Swaps in a nanobody against a bacterial head decoration protein

The target is a head decoration protein from bacteria: MQASKTMTIEVSEIVDGRHPALIIRKEAVKGKGQIVPGQILAIKDGKVLPYVKGDSTAGTAFGVATTPADTAQGKDDGVNVLVHGTCRAALVVTGSGVADQADLDALALRGVWAF

The starting nanobody, numbered sequentially along its chain: QVQLQESGGGLVQAGGSLRLSCAASERIFSRFSMGWFRQGPGKEREFAAAITYDDDSTYYADSVKGRFTISRDNDKNTVYLQMNSLKPDDTAVYYCAASPTPRVSWLRKSAYYFYWGQGTQVTVSS

Structure prediction before any mutation:
């Protein structure tokens, strides 16, 4: 089954196996554009949205997306999120590009460690 | 704010050539891989080519390999798609897109691109 194998490969590329991973599924806030795997996410009222460093609403890291989502109205926007465990730093991103050390430090404070 | 602006589309005879351009901001150009996608009449949008930001590795869909070349001009913050030996099946709207990942397996999929241009029409006549 190629579809299930493709999803497994994407998760294994993000998640680093040196610590057991906790991955949960969350709905995304609508109207926030494309979520990509590796993206740092914040949370608001039980729904995830793109992390934005320094923002009053989206400035606290919740976890890292392991699956993509289109947050447009009428789309299935569920996102699998690594909320505890280890991941590959080179694949962690924000809307500004590959995550910098400050972004990775923010994730570490939430129990998601990037190497 | 990030913006991508395509240009260079038009009408061309089969067997001819076109070069598409995509102007990007310096922030995109330094931190994002770039890709070209196309959507033909009645078809789904499909991957054509990508170039990674970190080492300029290039990747192509099988349908364009050997005919299309993606390249970058760092002085102009511009990505090019040189299209040679054009066929009527190459008729499509061509989209430039940007992704923060250097991972090639992700760059072939439109879901992994944050930013998109508005597209430029390429029409190949017999």
């Amino acid at each position: 089954m190629q579809a299930s194998k493709t999803m497994t490969i994407e998760v294994s590329e993000i998640v680093d196996g040196r610590h057991p991973a906790l991955i949960i599924r969350k709905e995304a806030v609508k109207g926030k554009g494309q979520i990509v795997p590796g993206q740092i996410l914040a949370i608001k009222d039980g729904k995830v949205l793109p992390y934005v460093k320094g923002d009053s609403t989206a400035g606290t890291a919740f976890g890292v997306a392991t699956t993509p989502a289109d947050t447009a109205q009428g789309k299935d926007d569920g996102v699998n999120v690594l909320v505890h465990g280890t991941c590959r730093a080179a694949l962690v991103v924000t809307g500004s590009g590959v995550a910098d050390q400050a972004d990775l430090d923010a994730l570490a404070l939430r129990g998601v460690w990037a190497f | 704010q990030v913006q991508l602006q395509e240009s260079g589309g038009g009408l061309v005879q089969a067997g001819g050539s076109l070069r598409l351009s995509c102007a990007a901001s310096e922030r995109i150009f330094s931190r994002f891989s770039m890709g070209w996608f196309r959507q033909g009449p009645g078809k789904e949008r499909e991957f054509a080519a990508a170039i990674t930001y970190d080492d300029d590795s290039t990747y192509y869909a099988d349908s364009v390999k050997g005919r299309f070349t993606i390249s970058r001009d760092n002085d102009k913050n511009t990505v090019y798609l040189q299209m040679n030996s054009l066929k009527p099946d190459d008729t499509a709207v061509y989209y430039c897109a940007a992704s923060p990942t250097p991972r090639v397996s992700w760059l072939r999929k439109s879901a992994y691109y944050f930013y998109w241009g508005q597209g430029t029409q390429v029409t190949v006549s017999s």

Every structure here is a prediction, and each binding outcome is inferred from those structures rather than measured.

Trial 1. I'm deciding whether to order the R31K variant. Is it predicted to bind better or worse than the starting design?

Result: Neither; predicted binding is about the same. In the binder's CDR1, Arg31 hydrogen-bonds to the backbone of the target's Ser96 and Val98, whereas lysine only grazes Ser96 and Gly97. Those bonds seem to be worth little, perhaps because water can replace them. The starting design stays.

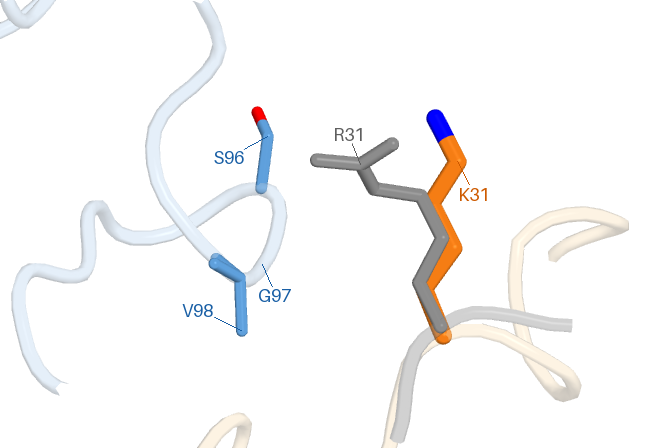
R31K near the target's Ser96, Gly97 and Val98, with the old side chain in gray, the new one in orange and target residues in blue. In every panel, a dashed line is a polar contact in that particular model; some don't hold up in repeat predictions, and the text doesn't count them.

Trial 2. Do Y53E and F114W together leave the binder's affinity intact?

Result: No, predicted affinity drops sharply. Before the swaps, Tyr53 in CDR2 rests on the target's Val98, and Phe114 in CDR3 lies against its Val36, Gln39 and Val93 to Gly95. Afterwards the binder cannot be placed reliably. Glutamate may suit a nonpolar neighbor poorly, or tryptophan may be too bulky, but the pair cannot be disentangled. Neither is kept.

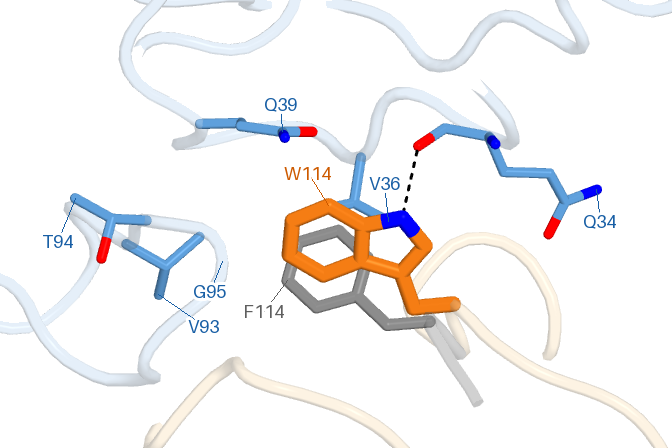
F114W beside the target's Val36, Gln39 and Val93 to Gly95.

Trial 3. Does combining R31K with Y112F reduce how well the binder holds on?

Result: No, the modelled hold becomes firmer. Lys31 again only brushes the target's Ser96. In CDR3, Phe112 keeps the tyrosine's packing against the target's Glu10 and Pro37 but cannot make its hydrogen bond to Glu10. Since R31K alone changed little, Y112F is the likely source of the gain. The ring may be what counts here, with the hydroxyl not repaying the cost of leaving water. Both swaps are carried forward.

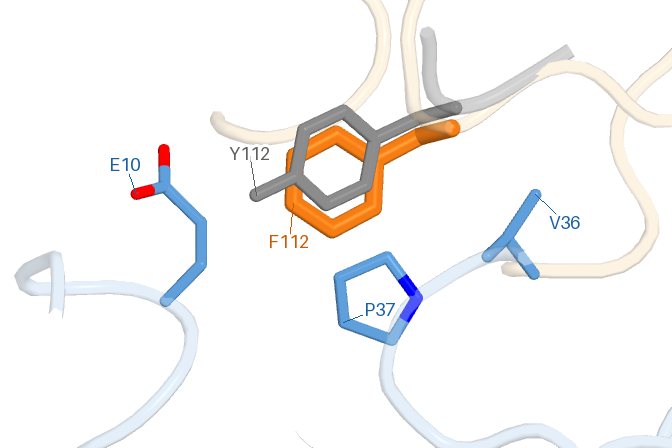
Y112F with the target's Glu10, Val36 and Pro37.

Trial 4. Does a variant with R27N and F32S hold the target more tightly than the best design so far?

Result: Seemingly not; its predicted grip loosens greatly. In CDR1, Arg27 only skims the target's Ser96, while Phe32 lies on Ser96 and Gly97. With both shortened, no dependable complex emerges. Glycine leaves backbone exposed for a flat ring to cover, so losing phenylalanine is a plausible cause, though this trial cannot separate the swaps. Both are dropped.

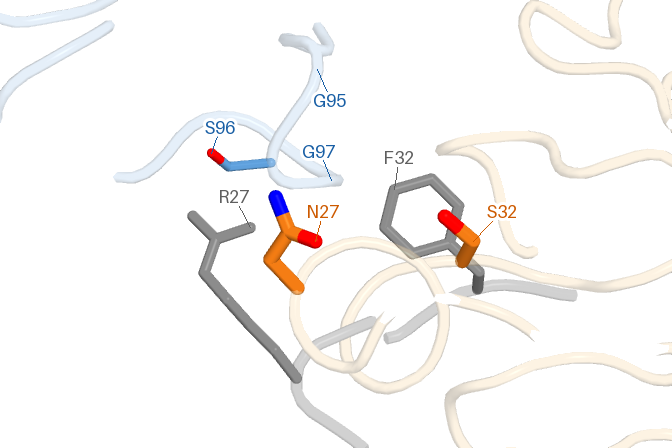
F32S and R27N by the target's Gly95, Ser96 and Gly97.

Trial 5. Is A111L a gain or a loss for binding?

Result: Seemingly a loss, by prediction. Ala111 in CDR3 sits against the target's Pro68. Leucine still meets that proline, but the binder's neighboring Phe112 loses its packing on the target's Glu10. The larger side chain may nudge this part of CDR3 out of place while finding no new partner. Alanine stays.

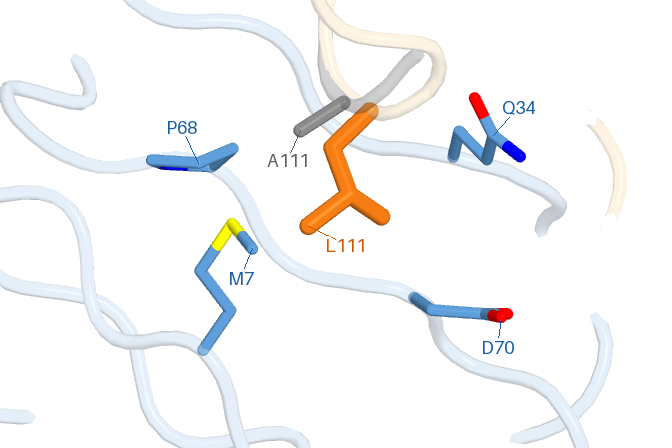
A111L among the target's Met7, Gln34, Pro68 and Asp70.

Trial 6. Would the S105Y variant bind better or worse than the best design so far?

Result: Much worse; predicted binding falls steeply. Ser105 in CDR3 makes only glancing contact with the target's Glu10 and Glu13, and the tyrosine variant has no trustworthy bound position. A light contact need not mean spare room: the ring may crowd the target or disturb the binder's own loop. Serine is retained.

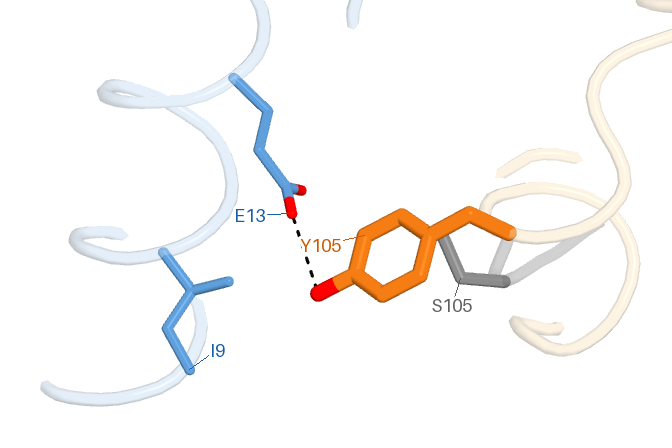
S105Y near the target's Ile9 and Glu13.

Trial 7. Does R103V leave affinity intact?

Result: No, computed affinity drops. Arg103 in CDR3 packs against Leu91, in a target helix, and valine scarcely reaches it. Arginine's long hydrocarbon stem can serve as a nonpolar contact, so the shorter chain probably gives up useful packing. It also removes a positive charge near an acidic part of the target. The swap is discarded.

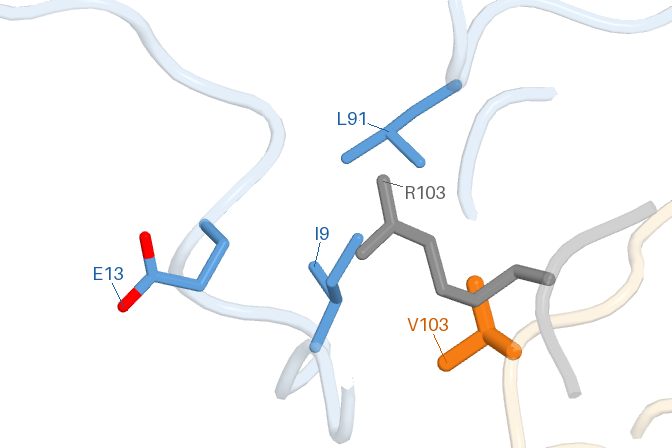
R103V with the target's Ile9, Glu13 and Leu91.

Trial 8. Does P102V reduce the binder's hold on the target?

Result: Yes, the predicted hold is reduced. Pro102 in CDR3 lightly touches the target's Ala90 and Val98, while valine makes no lasting contact. So small a change in contacts hardly explains the loss. Proline restricts its own backbone, and may help hold CDR3 in its binding shape. It stays.

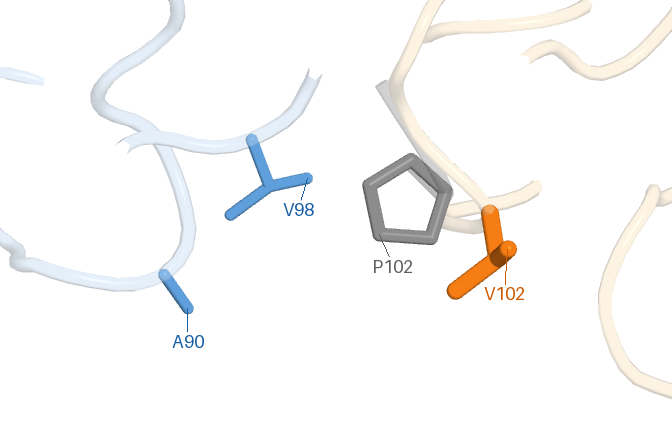
P102V near the target's Ala90 and Val98.

Trial 9. Does the Y115D variant hold on more tightly?

Result: Seemingly not; its modelled grip loosens. Tyr115 in CDR3 hydrogen-bonds to the backbone of the target's Gly95, and aspartate has no stable contact with the target. It is probably too short to span the gap, and a charged carboxylate cannot donate a hydrogen bond as tyrosine's hydroxyl can. Tyrosine is kept.

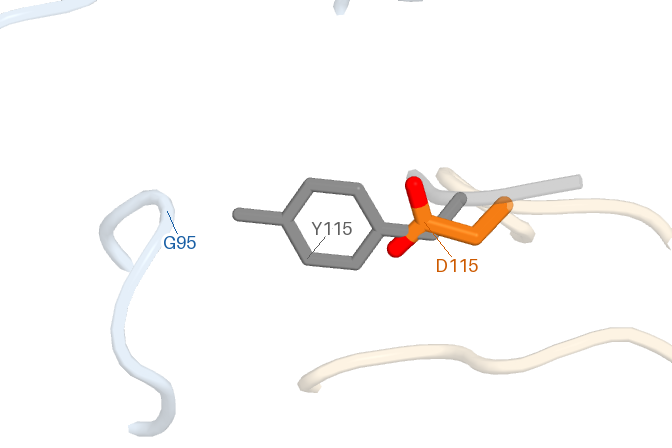
Y115D and the target's Gly95.

Trial 10. Is W106R a gain or a loss for binding?

Result: A loss, the prediction suggests. Trp106 in CDR3 packs against the target's Glu10, Ile14 and Leu91 and hydrogen-bonds to Glu13. Arginine forms a salt bridge with Glu13 and both packs on Leu91 and bonds to its backbone, but it leaves Glu10 and Ile14. The new polar contacts apparently cannot replace a broad ring covering nonpolar surface. Tryptophan remains.

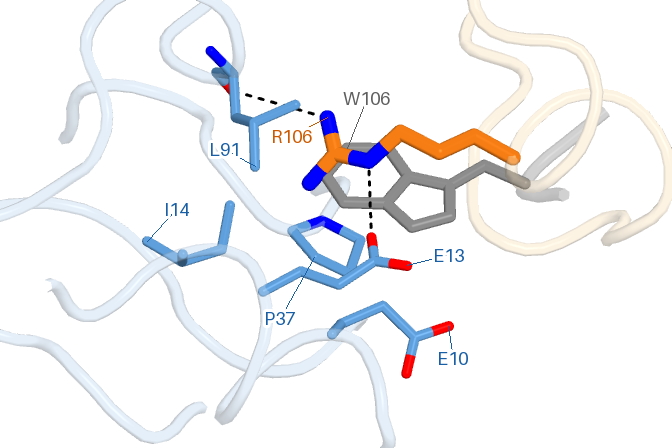
W106R among the target's Glu10, Glu13, Ile14, Pro37 and Leu91.

Trial 11. If I order the Y53L variant, should I expect better or worse binding than from the best design so far?

Result: Better; predicted binding improves. By now the binder's Tyr53 only grazes the target's Val98, and leucine makes no persistent contact. The binder's Trp106 also loses its hydrogen bond to the target's Glu13. These contacts do not explain the gain, though a smaller residue in CDR2 might let nearby loops settle more comfortably. Y53L is carried forward.

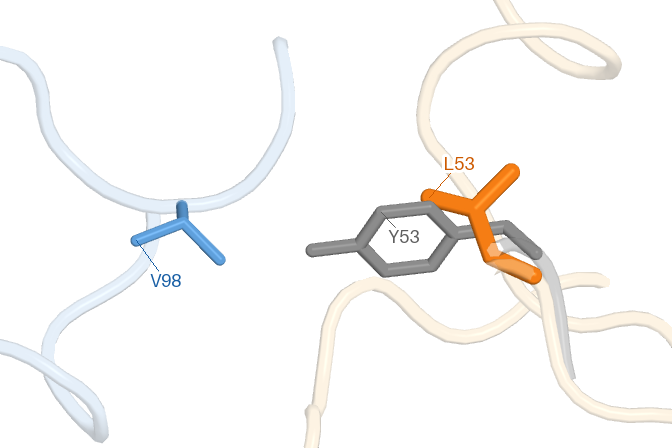
Y53L and the target's Val98.

Trial 12. Does R103F leave affinity intact?

Result: No, predicted affinity drops a long way. In the best design so far, the binder's Arg103 forms a salt bridge with the target's Glu13 as well as packing on Leu91. With phenylalanine, the complex cannot be modelled convincingly. Both a small and a large nonpolar replacement have now fared worse, suggesting that the site favors arginine's flexible reach and positive tip. Arginine stays.

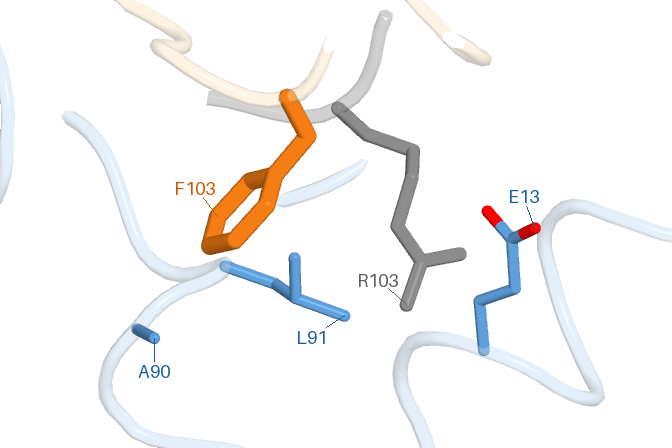
R103F beside the target's Glu13, Ala90 and Leu91.

Trial 13. Does F112I reduce how well the binder holds on?

Result: Yes, the computed hold is greatly reduced. The binder's Phe112 now rests on the target's Val11 and Pro37, whereas isoleucine meets Ile9 instead. Other binder residues shift too: Pro102 trades the target's Leu91 for Val98, and Trp106 gains packing on Ile9 and its hydrogen bond to Glu13. Those additions do not compensate. Tyrosine and phenylalanine both reach Pro37, so a flat ring against that proline seems to matter more than nonpolar character alone. The swap is dropped.

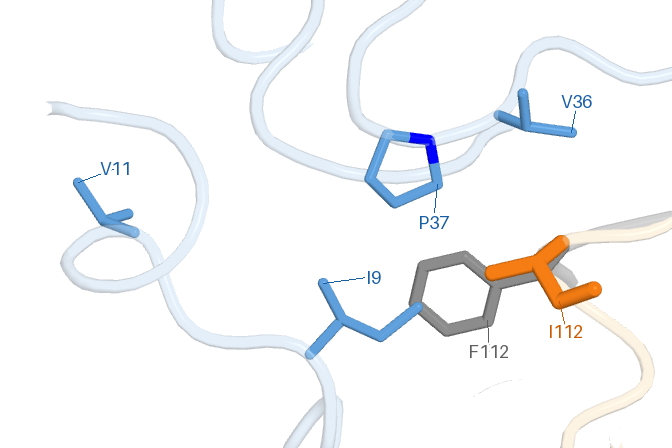
F112I with the target's Ile9, Val11, Val36 and Pro37.

Trial 14. Does the F32L variant hold on more tightly?

Result: Seemingly not; its predicted grip loosens severely. The binder's Phe32 covers the target's Ser96 and Gly97, and with leucine no reliable binding arrangement is found. This time the swap stands alone, so the loss belongs to position 32. A branched chain probably cannot lie along the exposed backbone as a ring does. Phenylalanine is retained.

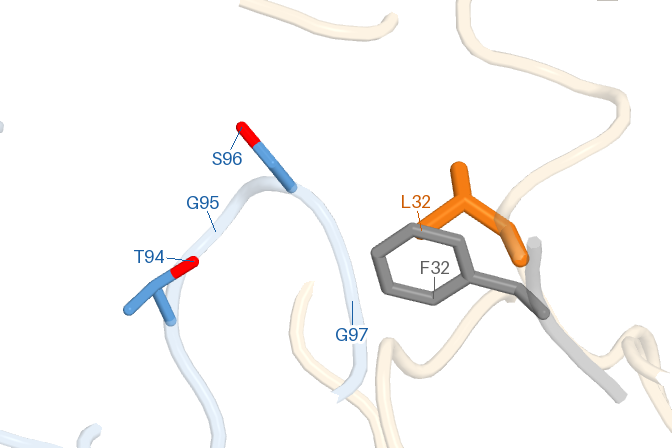
F32L along the target's Thr94 to Gly97.

Trial 15. Is F114L a gain or a loss for binding?

Result: Seemingly a gain, as modelled. The binder's Phe114 packs against the target's Val36, Gln39 and Gly95. Leucine keeps Val36 and Gly95 and exchanges Gln39 for Gln34. Elsewhere in the binder, Arg27 gains a hydrogen bond to the backbone of the target's Gly95, and Pro102 gains packing on Val98. A smaller nonpolar side chain may let the binder seat more closely against this loop. F114L is carried forward.

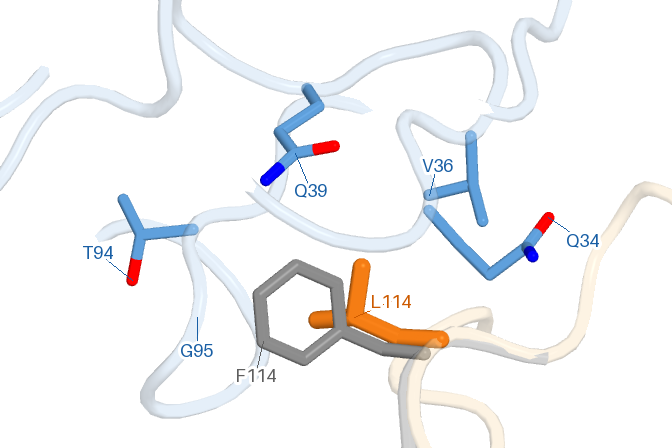
F114L among the target's Gln34, Val36, Gln39, Thr94 and Gly95.

Trial 16. Would a variant with R27Q and F32Y bind better or worse than the best design so far?

Result: Much worse; predicted binding drops heavily. At binder position 27, glutamine loses arginine's bond to the target's Gly95 backbone and finds no steady partner. Tyr32 bonds to that backbone instead, but gives up phenylalanine's packing along Gly95 to Gly97. The binder's Leu114 and Tyr115 also stop packing on Gly95. The interface seems to loosen around this loop, although neither swap can be blamed individually. Both are discarded.

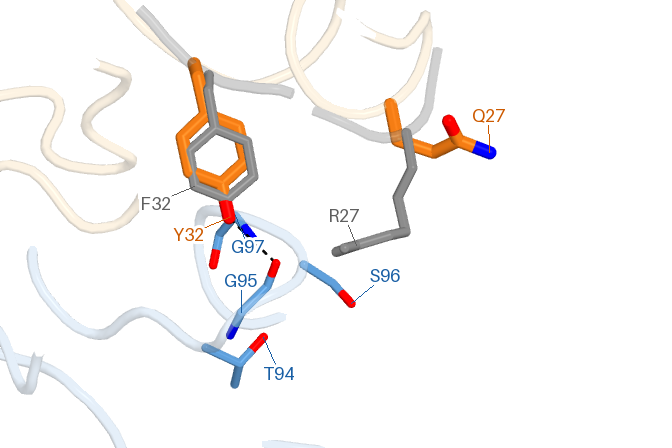
F32Y and R27Q near the target's Thr94 to Gly97.

The best design overall comes from trial 15 and carries R31K, Y53L, Y112F and F114L. Its interface is modelled with confidence, and it is predicted to bind far better than the starting design.

Its sequence is: QVQLQESGGGLVQAGGSLRLSCAASERIFSKFSMGWFRQGPGKEREFAAAITLDDDSTYYADSVKGRFTISRDNDKNTVYLQMNSLKPDDTAVYYCAASPTPRVSWLRKSAFYLYWGQGTQVTVSS

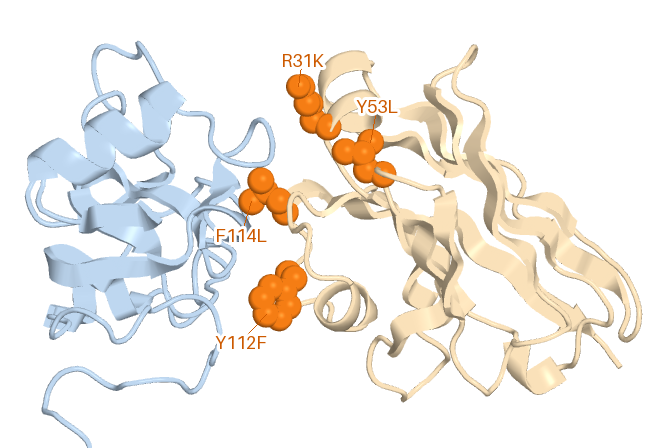
The whole final complex, with the target in pale blue, the binder in pale orange and the side chains that differ from the start as orange spheres.

The predictions favor a binder that closely covers the target's Gly95 to Gly97 loop. The binder's Phe32 lays a flat ring along it, Arg27 and Tyr115 reach the Gly95 backbone with hydrogen bonds, and Pro100 rests on Gly97 and Val93. A medium-sized nonpolar residue at binder position 114, here leucine, fits between that loop and the target's Gln34 and Val36.

Around the target's Glu13, Ile14 and Leu91, the predictions favor the binder's broad Trp106 ring and long, positive Arg103, with Pro102 beside them. The target's Pro37 is best met by a ring without a hydroxyl at binder position 112. Position 31 accepts arginine or lysine, and leucine is preferred to tyrosine at 53 for reasons the contacts leave unclear.

The models argue against bulk in place of the binder's Ser105 or Ala111, branched chains in place of the rings at 32 and 112, nonpolar replacements for Arg103 and a short acid at 115. They also caution against giving up close packing for extra polar contacts, since a new hydrogen bond or salt bridge here does not reliably bring better predicted binding.